Minibinder variants against NADPH-dependent 7-cyano-7-deazaguanine reductase

An exposed strand, the loop leading into it and part of a nearby helix form the surface that this 93-residue minibinder covers on its target, NADPH-dependent 7-cyano-7-deazaguanine reductase from Planctomycetota. Every structure and change in binding described here is a prediction, with no measurement behind it.

Target: MEKSKLSDSNHFRELLEVFENPSPTRNFTIQHHCPEFTSVCPKTGQPDYGTIIFTYVPDELCVELKSLKMYLQRFRNEGIFYEAVTNRIMDDFLAVVKPRQATVESRWTPRGGLNSNIIVQYPDVPLG

Starting design: MSELERFLEEEGAEEVSRYYDPDEEETRSVYRLPNDPESQVLFIPAHEDGTYSIIRFDSPDDLLDFLEFHGEKYREDLEAFREFLRRMEAEEQ

The two are predicted to dock like this:
């Protein structure tokens, strides 16, 4: 029996579909606003709700929006902190879409009056 | 006011065209940014579940190239945007 357990942690990115960038000689910006994102808080076991915003300049590939929605829905049962899920989404996006530059921002429903926004950028943000 | 509506208001965006694609269940809108010195344009597909995309082009020509490349998918969008541009050109004569 073949062992495939090591690949299960990366299965989500396989849901992402792409199509050919129609204008690869130009730099244009695509932004996807994806509300109703849900994951599970590792501390409380309760659902966390947010919006994931992708902003990118495509190179050869653009992400297909319906597949992006399905990819995000896969996290609904994942026990993962805001910071970790936002970084994982960026890692998956980069591996599949391979943009010239990208930002993934997560905006989370307030808890106790505190808003949390996590911003991950590629290439890395220069300090200063 | 929705987040998208606030964004458009803050940009001073003016809607140029709007098309609903029933097969994709998608409303696609084009906006111009009249106060922008680069004459940028926005192409915004939106869905009933609140998901939307903002595609920002540096010029009207860049949007035309994008729509033309996708041909059949964005045919109505392309025709509407070209009609807008022709009307603007005639008004400037």
């Amino acid at each position: 029996m073949e062992k495939s357990k090591l690949s299960d942690s990366n299965h989500f990115r396989e849901l992402l579909e792409v199509f050919e960038n129609p204008s690869p000689t130009r730099n244009f910006t695509i932004q996807h606003h994806c509300p109703e994102f849900t994951s599970v808080c590792p501390k409380t076991g309760q659902p966390d709700y947010g919006t994931i915003i992708f902003t990118y300049v495509p190179d050869e590939l653009c992400v297909e929006l319906k597949s992006l929605k399905m990819y995000l829905q896969r996290f609904r049962n994942e026990g993962i902190f805001y910071e970790a899920v936002t970084n994982r989404i960026m890692d998956d996006f980069l591996a599949v879409v391979k943009p010239r530059q990208a930002t993934v921002e997560s905006r989370w429903t307030p808890r106790g009056g505190l808003n949390s926004n996590i911003i991950v950028q590629y290439p890395d943000v220069p300090l200063g | 006011m929705s987040e998208l509506e606030r964004f458009l208001e803050e940009e001073g965006a003016e809607e140029v065209s709007r098309y609903y694609d029933p097969d994709e269940e998608e409303t696609r809108s084009v906006y111009r940014l009249p106060n922008d010195p680069e004459s940028q344009v926005l192409f915004i597909p939106a869905h009933e579940d609140g998901t939307y995309s903002i595609i920002r082009f540096d010029s009207p020509d860049d949007l035309l190239d994008f729509l033309e490349f996708h041909g059949e998918k964005y045919r109505e969008d392309l025709e509407a945007f070209r009609e807008f541009l022709r009307r603007m050109e005639a008004e400037e004569q």

The binder's fourth strand pairs with the target strand from Thr29 to His33, while its second helix lies against target Phe19, Pro22 and Arg26. All mutations are in the binder, and each design is made from the running best and compared with it.

What does Phe66→Tyr do in the second helix? Computed binding goes up, and this design becomes the running best. Both rings rest on target Pro22, so the contacts do not show what the added hydroxyl contributes.

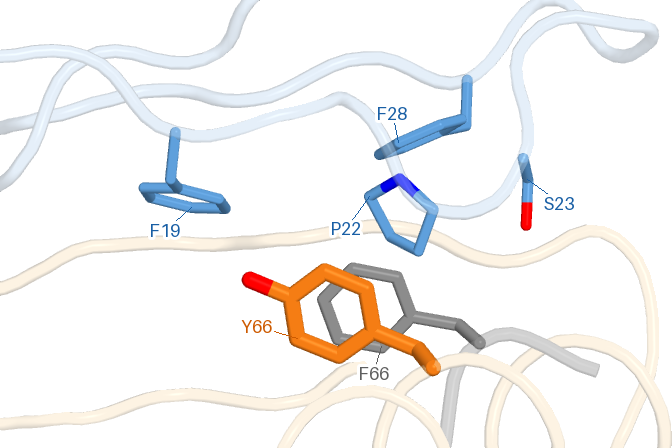
Phe66→Tyr, with the old side chain in gray, the new one in orange, and target Phe19, Pro22, Ser23 and Phe28 in blue. These views use one predicted model apiece and draw its polar contacts as dashes; the description keeps to bonds found in a majority of the models.

How does a design fare with Asp49→Tyr in a loop and Arg56→Leu in the fourth strand? Computed binding goes down sharply, and neither is kept. Asp49 had a salt bridge to target Lys69, and Arg56 a backbone hydrogen bond to target Thr29. The variant cannot be placed reliably on the target. Losing the charge pair may matter, but the two mutations cannot be judged separately.

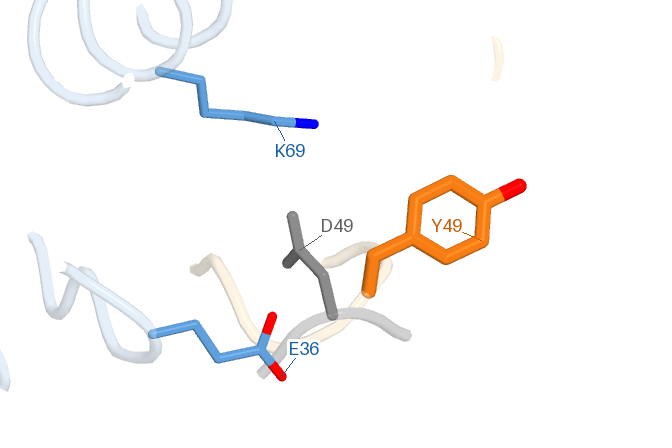
Asp49→Tyr beside target Glu36 and Lys69.

What follows from Asp58→Asn, in the loop after the fourth strand? Computed binding rises, so the mutation is carried forward. Aspartate only grazes target Asn27, whereas asparagine forms a hydrogen bond to its backbone. An amide can donate a hydrogen bond where a carboxylate cannot, which may explain the gain.

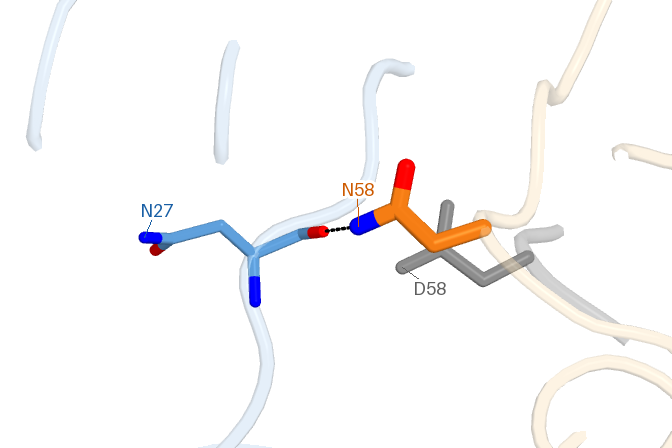
Asp58→Asn next to target Asn27.

What is the effect of Asp62→Phe in the second helix? A large drop in computed binding leaves the running best unchanged. Asp62 lies against target Arg26 and pairs with its positive charge. Phenylalanine cannot make that salt bridge, a plausible reason why no dependable complex is predicted.

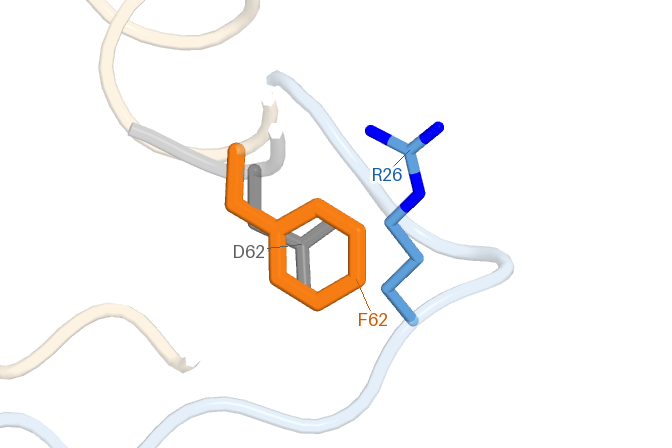
Asp62→Phe with target Arg26.

And His70→Asn, farther along that helix? Computed binding falls steeply, and the design is set aside. Histidine sits against target Phe19, while with asparagine the binder's position becomes uncertain. A small polar amide is probably poor cover for that aromatic ring.

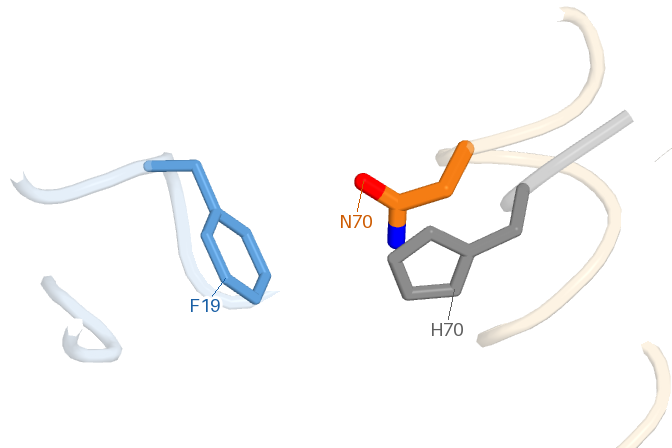
His70→Asn near target Phe19.

What happens with Pro45→Leu in the third strand? Computed binding goes up, giving a new running best. Neither residue keeps a consistent contact with the target, though binder His47 gains a hydrogen bond to target Lys69. The benefit may be indirect, since leucine generally suits a strand backbone better than proline does.

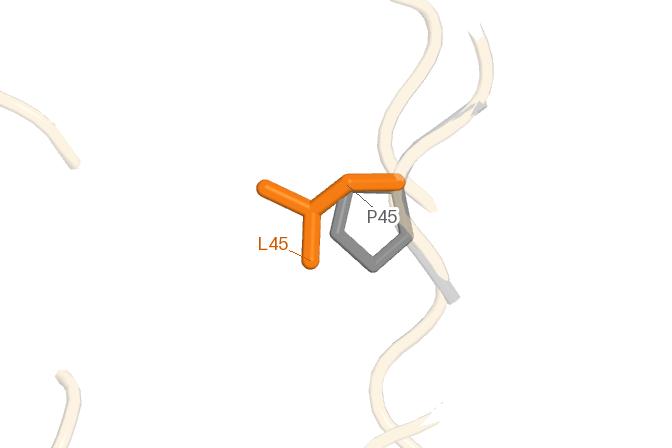
Pro45→Leu, with no target residue near enough to be drawn.

What comes of combining His47→Glu and Gly50→Ile, in the third and fourth strands? Computed binding goes down a long way, and both are dropped. His47 had touched target Leu65 and bonded to target Lys69. Glu47 forms a salt bridge with that lysine, but binder Asp49 loses its own. Gly50 had skimmed target His33 and Pro35, whereas Ile50 presses on target Glu36, and binder Ser53 now packs against target His32. The two binder acids may compete for one lysine, though neither mutation is tested alone.

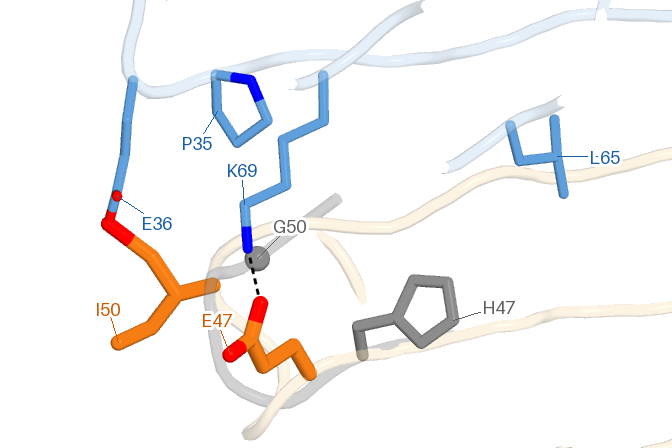
His47→Glu and Gly50→Ile among target Pro35, Glu36, Leu65 and Lys69.

Where does Thr51→Ile, in the fourth strand, leave the design? Computed binding stays about level, so threonine remains. Both side chains lean on target Leu65 and Lys69, suggesting that the hydroxyl is dispensable. Binder His47 loses its hydrogen bond to that lysine at no evident cost.

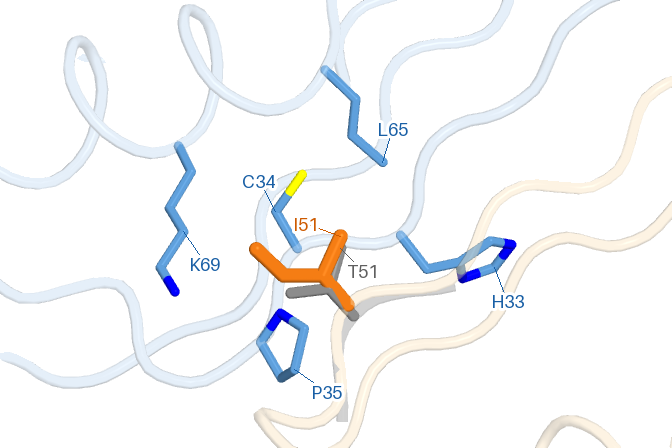
Thr51→Ile with target His33, Cys34, Pro35, Leu65 and Lys69.

What about Gly50→Leu, one position earlier? There is little change in computed binding, and the running best stands. Like glycine, leucine only brushes target His33 and Pro35, so its bulk appears to add nothing useful. The bond from binder His47 to target Lys69 again disappears.

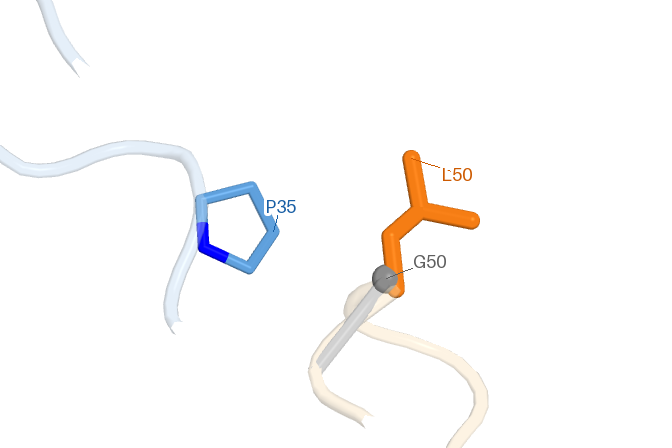
Gly50→Leu beside target Pro35.

How does Tyr52→Ser in the same strand turn out? Computed binding goes down, and tyrosine stays. Serine preserves the backbone pairing with target His33 but gives up tyrosine's packing and additional hydrogen bond there, which probably accounts for the decline. Binder His47 also loses its bond to target Lys69.

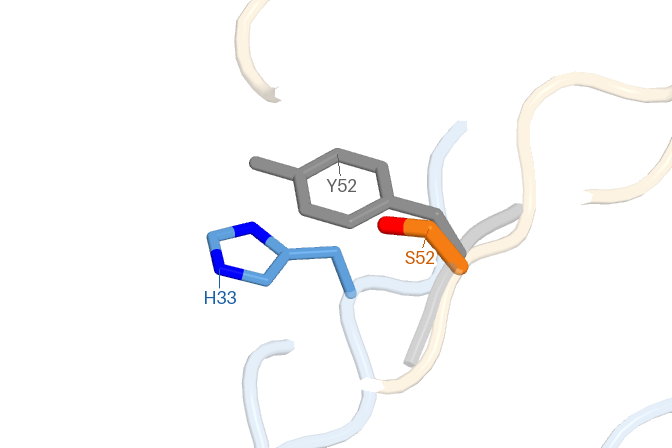
Tyr52→Ser opposite target His33.

What does the neighbouring mutation Ser53→Phe bring? Computed binding drops heavily, and it is not adopted. Serine makes a hydrogen bond to target His32, while the phenylalanine design has no trustworthy bound arrangement. The ring cannot replace that bond and may crowd the interface.

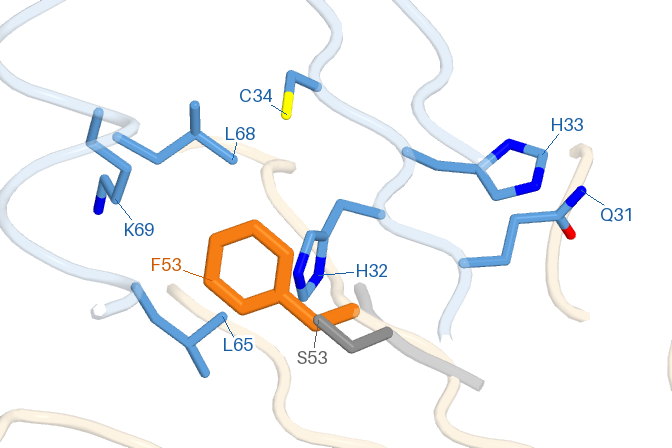
Ser53→Phe amid target residues including His32, Cys34, Leu65 and Leu68.

How do Asp65→Ile and Tyr66→His act together in the second helix? They send computed binding far down, and both are discarded. Asp65 had been at the fringe of target Ser23 and Arg26, with Tyr66 against target Pro22 and Phe28. The new contacts are too uncertain to read. A smaller, more polar ring or the lost negative charge could be responsible.

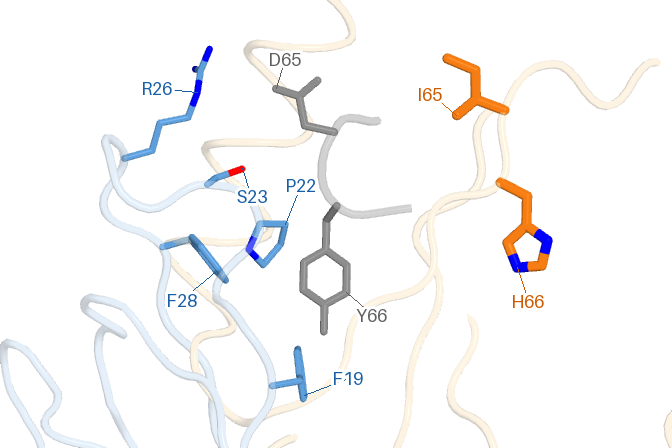
Asp65→Ile and Tyr66→His laid onto the earlier design's pose, near target Pro22, Ser23, Arg26 and Phe28.

What results from Ile54→Arg in the fourth strand? Computed binding declines, so isoleucine is retained. Arginine keeps the backbone bond to target Gln31 and adds both packing and another hydrogen bond with it. These contacts do not explain the loss.

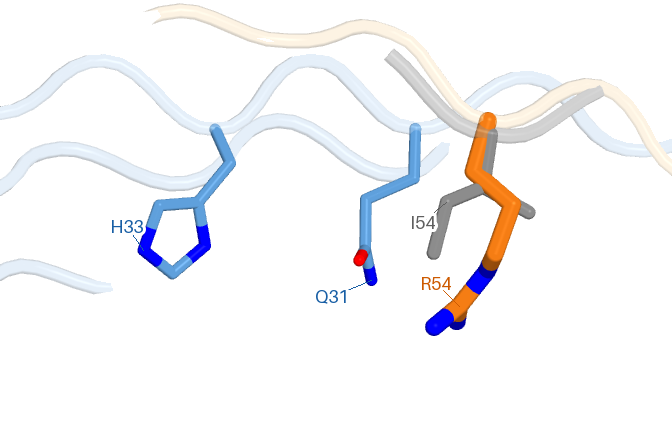
Ile54→Arg across from target Gln31 and His33.

What is the outcome of Phe69→Gly with His70→Met in the second helix? Computed binding goes up greatly, and the pair enters the running best. Phe69 had covered target Glu20 and Pro22, while glycine hardly reaches the proline. Methionine keeps histidine's contact with target Phe19 and extends to Pro22. A salt bridge from binder Glu24 to target Lys66 is lost. A flexible nonpolar chain may suit this hydrophobic patch, perhaps using room freed by glycine, but the credit belongs to the pair.

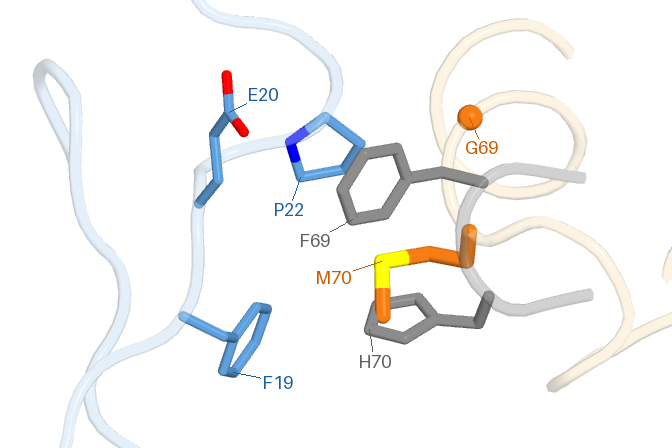
Phe69→Gly and His70→Met with target Phe19, Glu20 and Pro22.

How does a design with Thr51→Met in the fourth strand and Tyr66→Trp in the second helix compare? Computed binding is much the same, and neither is carried forward. Position 51 trades target Leu65 and Lys69 for Cys34 and Leu68, while tryptophan meets target Pro22 and Phe28 as tyrosine does. Binder Glu24 regains its salt bridge to target Lys66, and binder Asp65 loses one to target Arg26. These changes may offset one another.

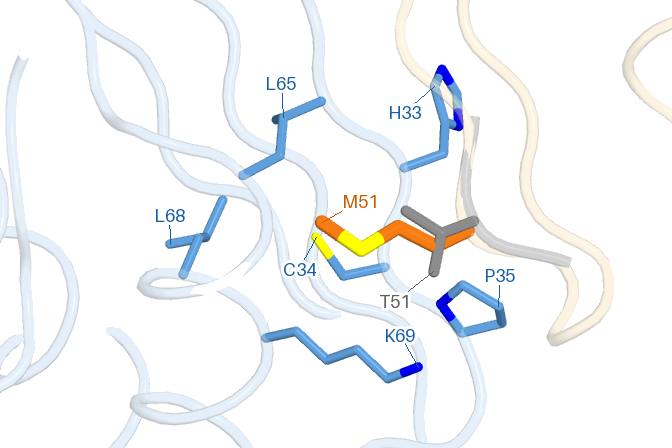
Thr51→Met among target residues including Cys34, Leu65, Leu68 and Lys69.

What does Ile55→Trp do in the fourth strand? Computed binding holds roughly steady, leaving the running best in place. Either residue lies against target Phe28 and Ile30, so this patch seems to accept hydrophobic groups of different sizes. Binder Glu24 regains its bridge to target Lys66, while binder Thr51 loses contact with target Leu65.

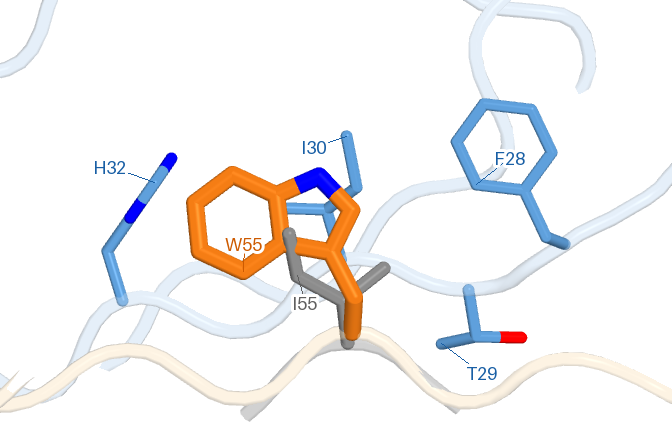
Ile55→Trp beside target Phe28, Thr29, Ile30 and His32.

And Ile54→Tyr, just before it? Computed binding goes down sharply, and the mutation is rejected. The backbone bond to target Gln31 survives, the ring adds packing on that residue, and binder Glu24 again pairs with target Lys66. As with arginine here, added contact accompanies a poorer result, for no clear reason.

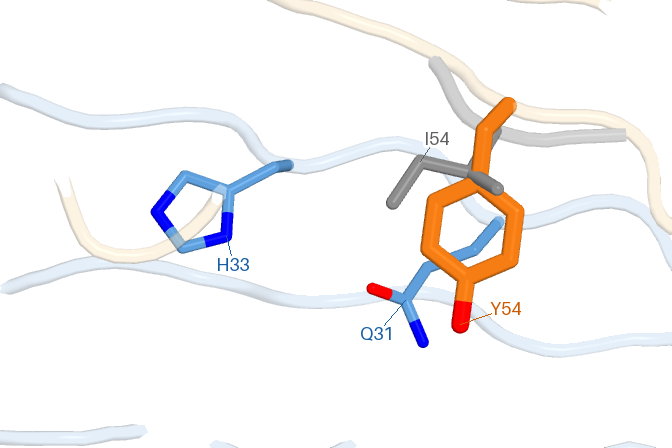
Ile54→Tyr with target Gln31 and His33.

What changes with Asp65→Glu in the second helix? Computed binding scarcely moves, and aspartate is kept. Both acids form a salt bridge with target Arg26, and the longer glutamate also reaches target Ser23 without apparent benefit.

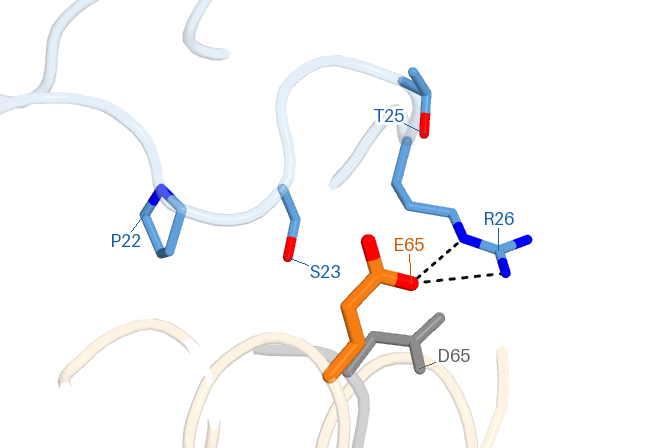
Asp65→Glu near target Pro22, Ser23, Thr25 and Arg26.

The best design overall carries Pro45→Leu, Asp58→Asn, Phe66→Tyr, Phe69→Gly and His70→Met. Its computed binding is far above that of the start, and its interface is predicted with confidence.

Final design: MSELERFLEEEGAEEVSRYYDPDEEETRSVYRLPNDPESQVLFILAHEDGTYSIIRFNSPDDLLDYLEGMGEKYREDLEAFREFLRRMEAEEQ

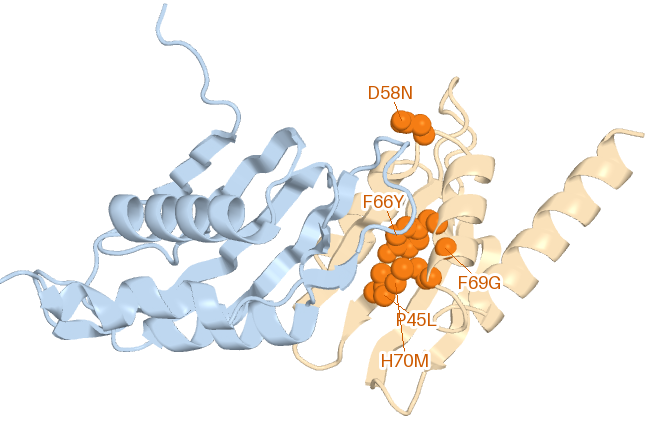
The whole final complex, with the target in pale blue, the binder in pale orange and the side chains that differ from the start as orange spheres.

Against this target, the predictions favor a binder strand whose backbone at positions 52, 54 and 56 pairs with target His33, Gln31 and Thr29. Along it they prefer tyrosine at 52, a small hydrogen-bonding serine at 53 and isoleucine at 54. Hydrophobic residues at 55 and 57 cover target Phe28, and asparagine at 58 bonds to the backbone of target Asn27. Positions 51 and 55 tolerate other nonpolar side chains, and leucine is preferred to proline at 45.

On the binder's second helix, the predictions favor a large aromatic residue at 66, and methionine at 70 together with glycine at 69, over the patch formed by target Phe19, Pro22 and Phe28. They also favor keeping acids at binder positions 62 and 65 for target Arg26 and at 49 for target Lys69. Binder Glu3 pairs with target Arg107, though its importance is untested. The changes to avoid are replacing the acid at 62 with a hydrophobic ring, putting small polar residues at 52 or 70, and placing larger side chains at 53 or 54, even where they add modelled contacts.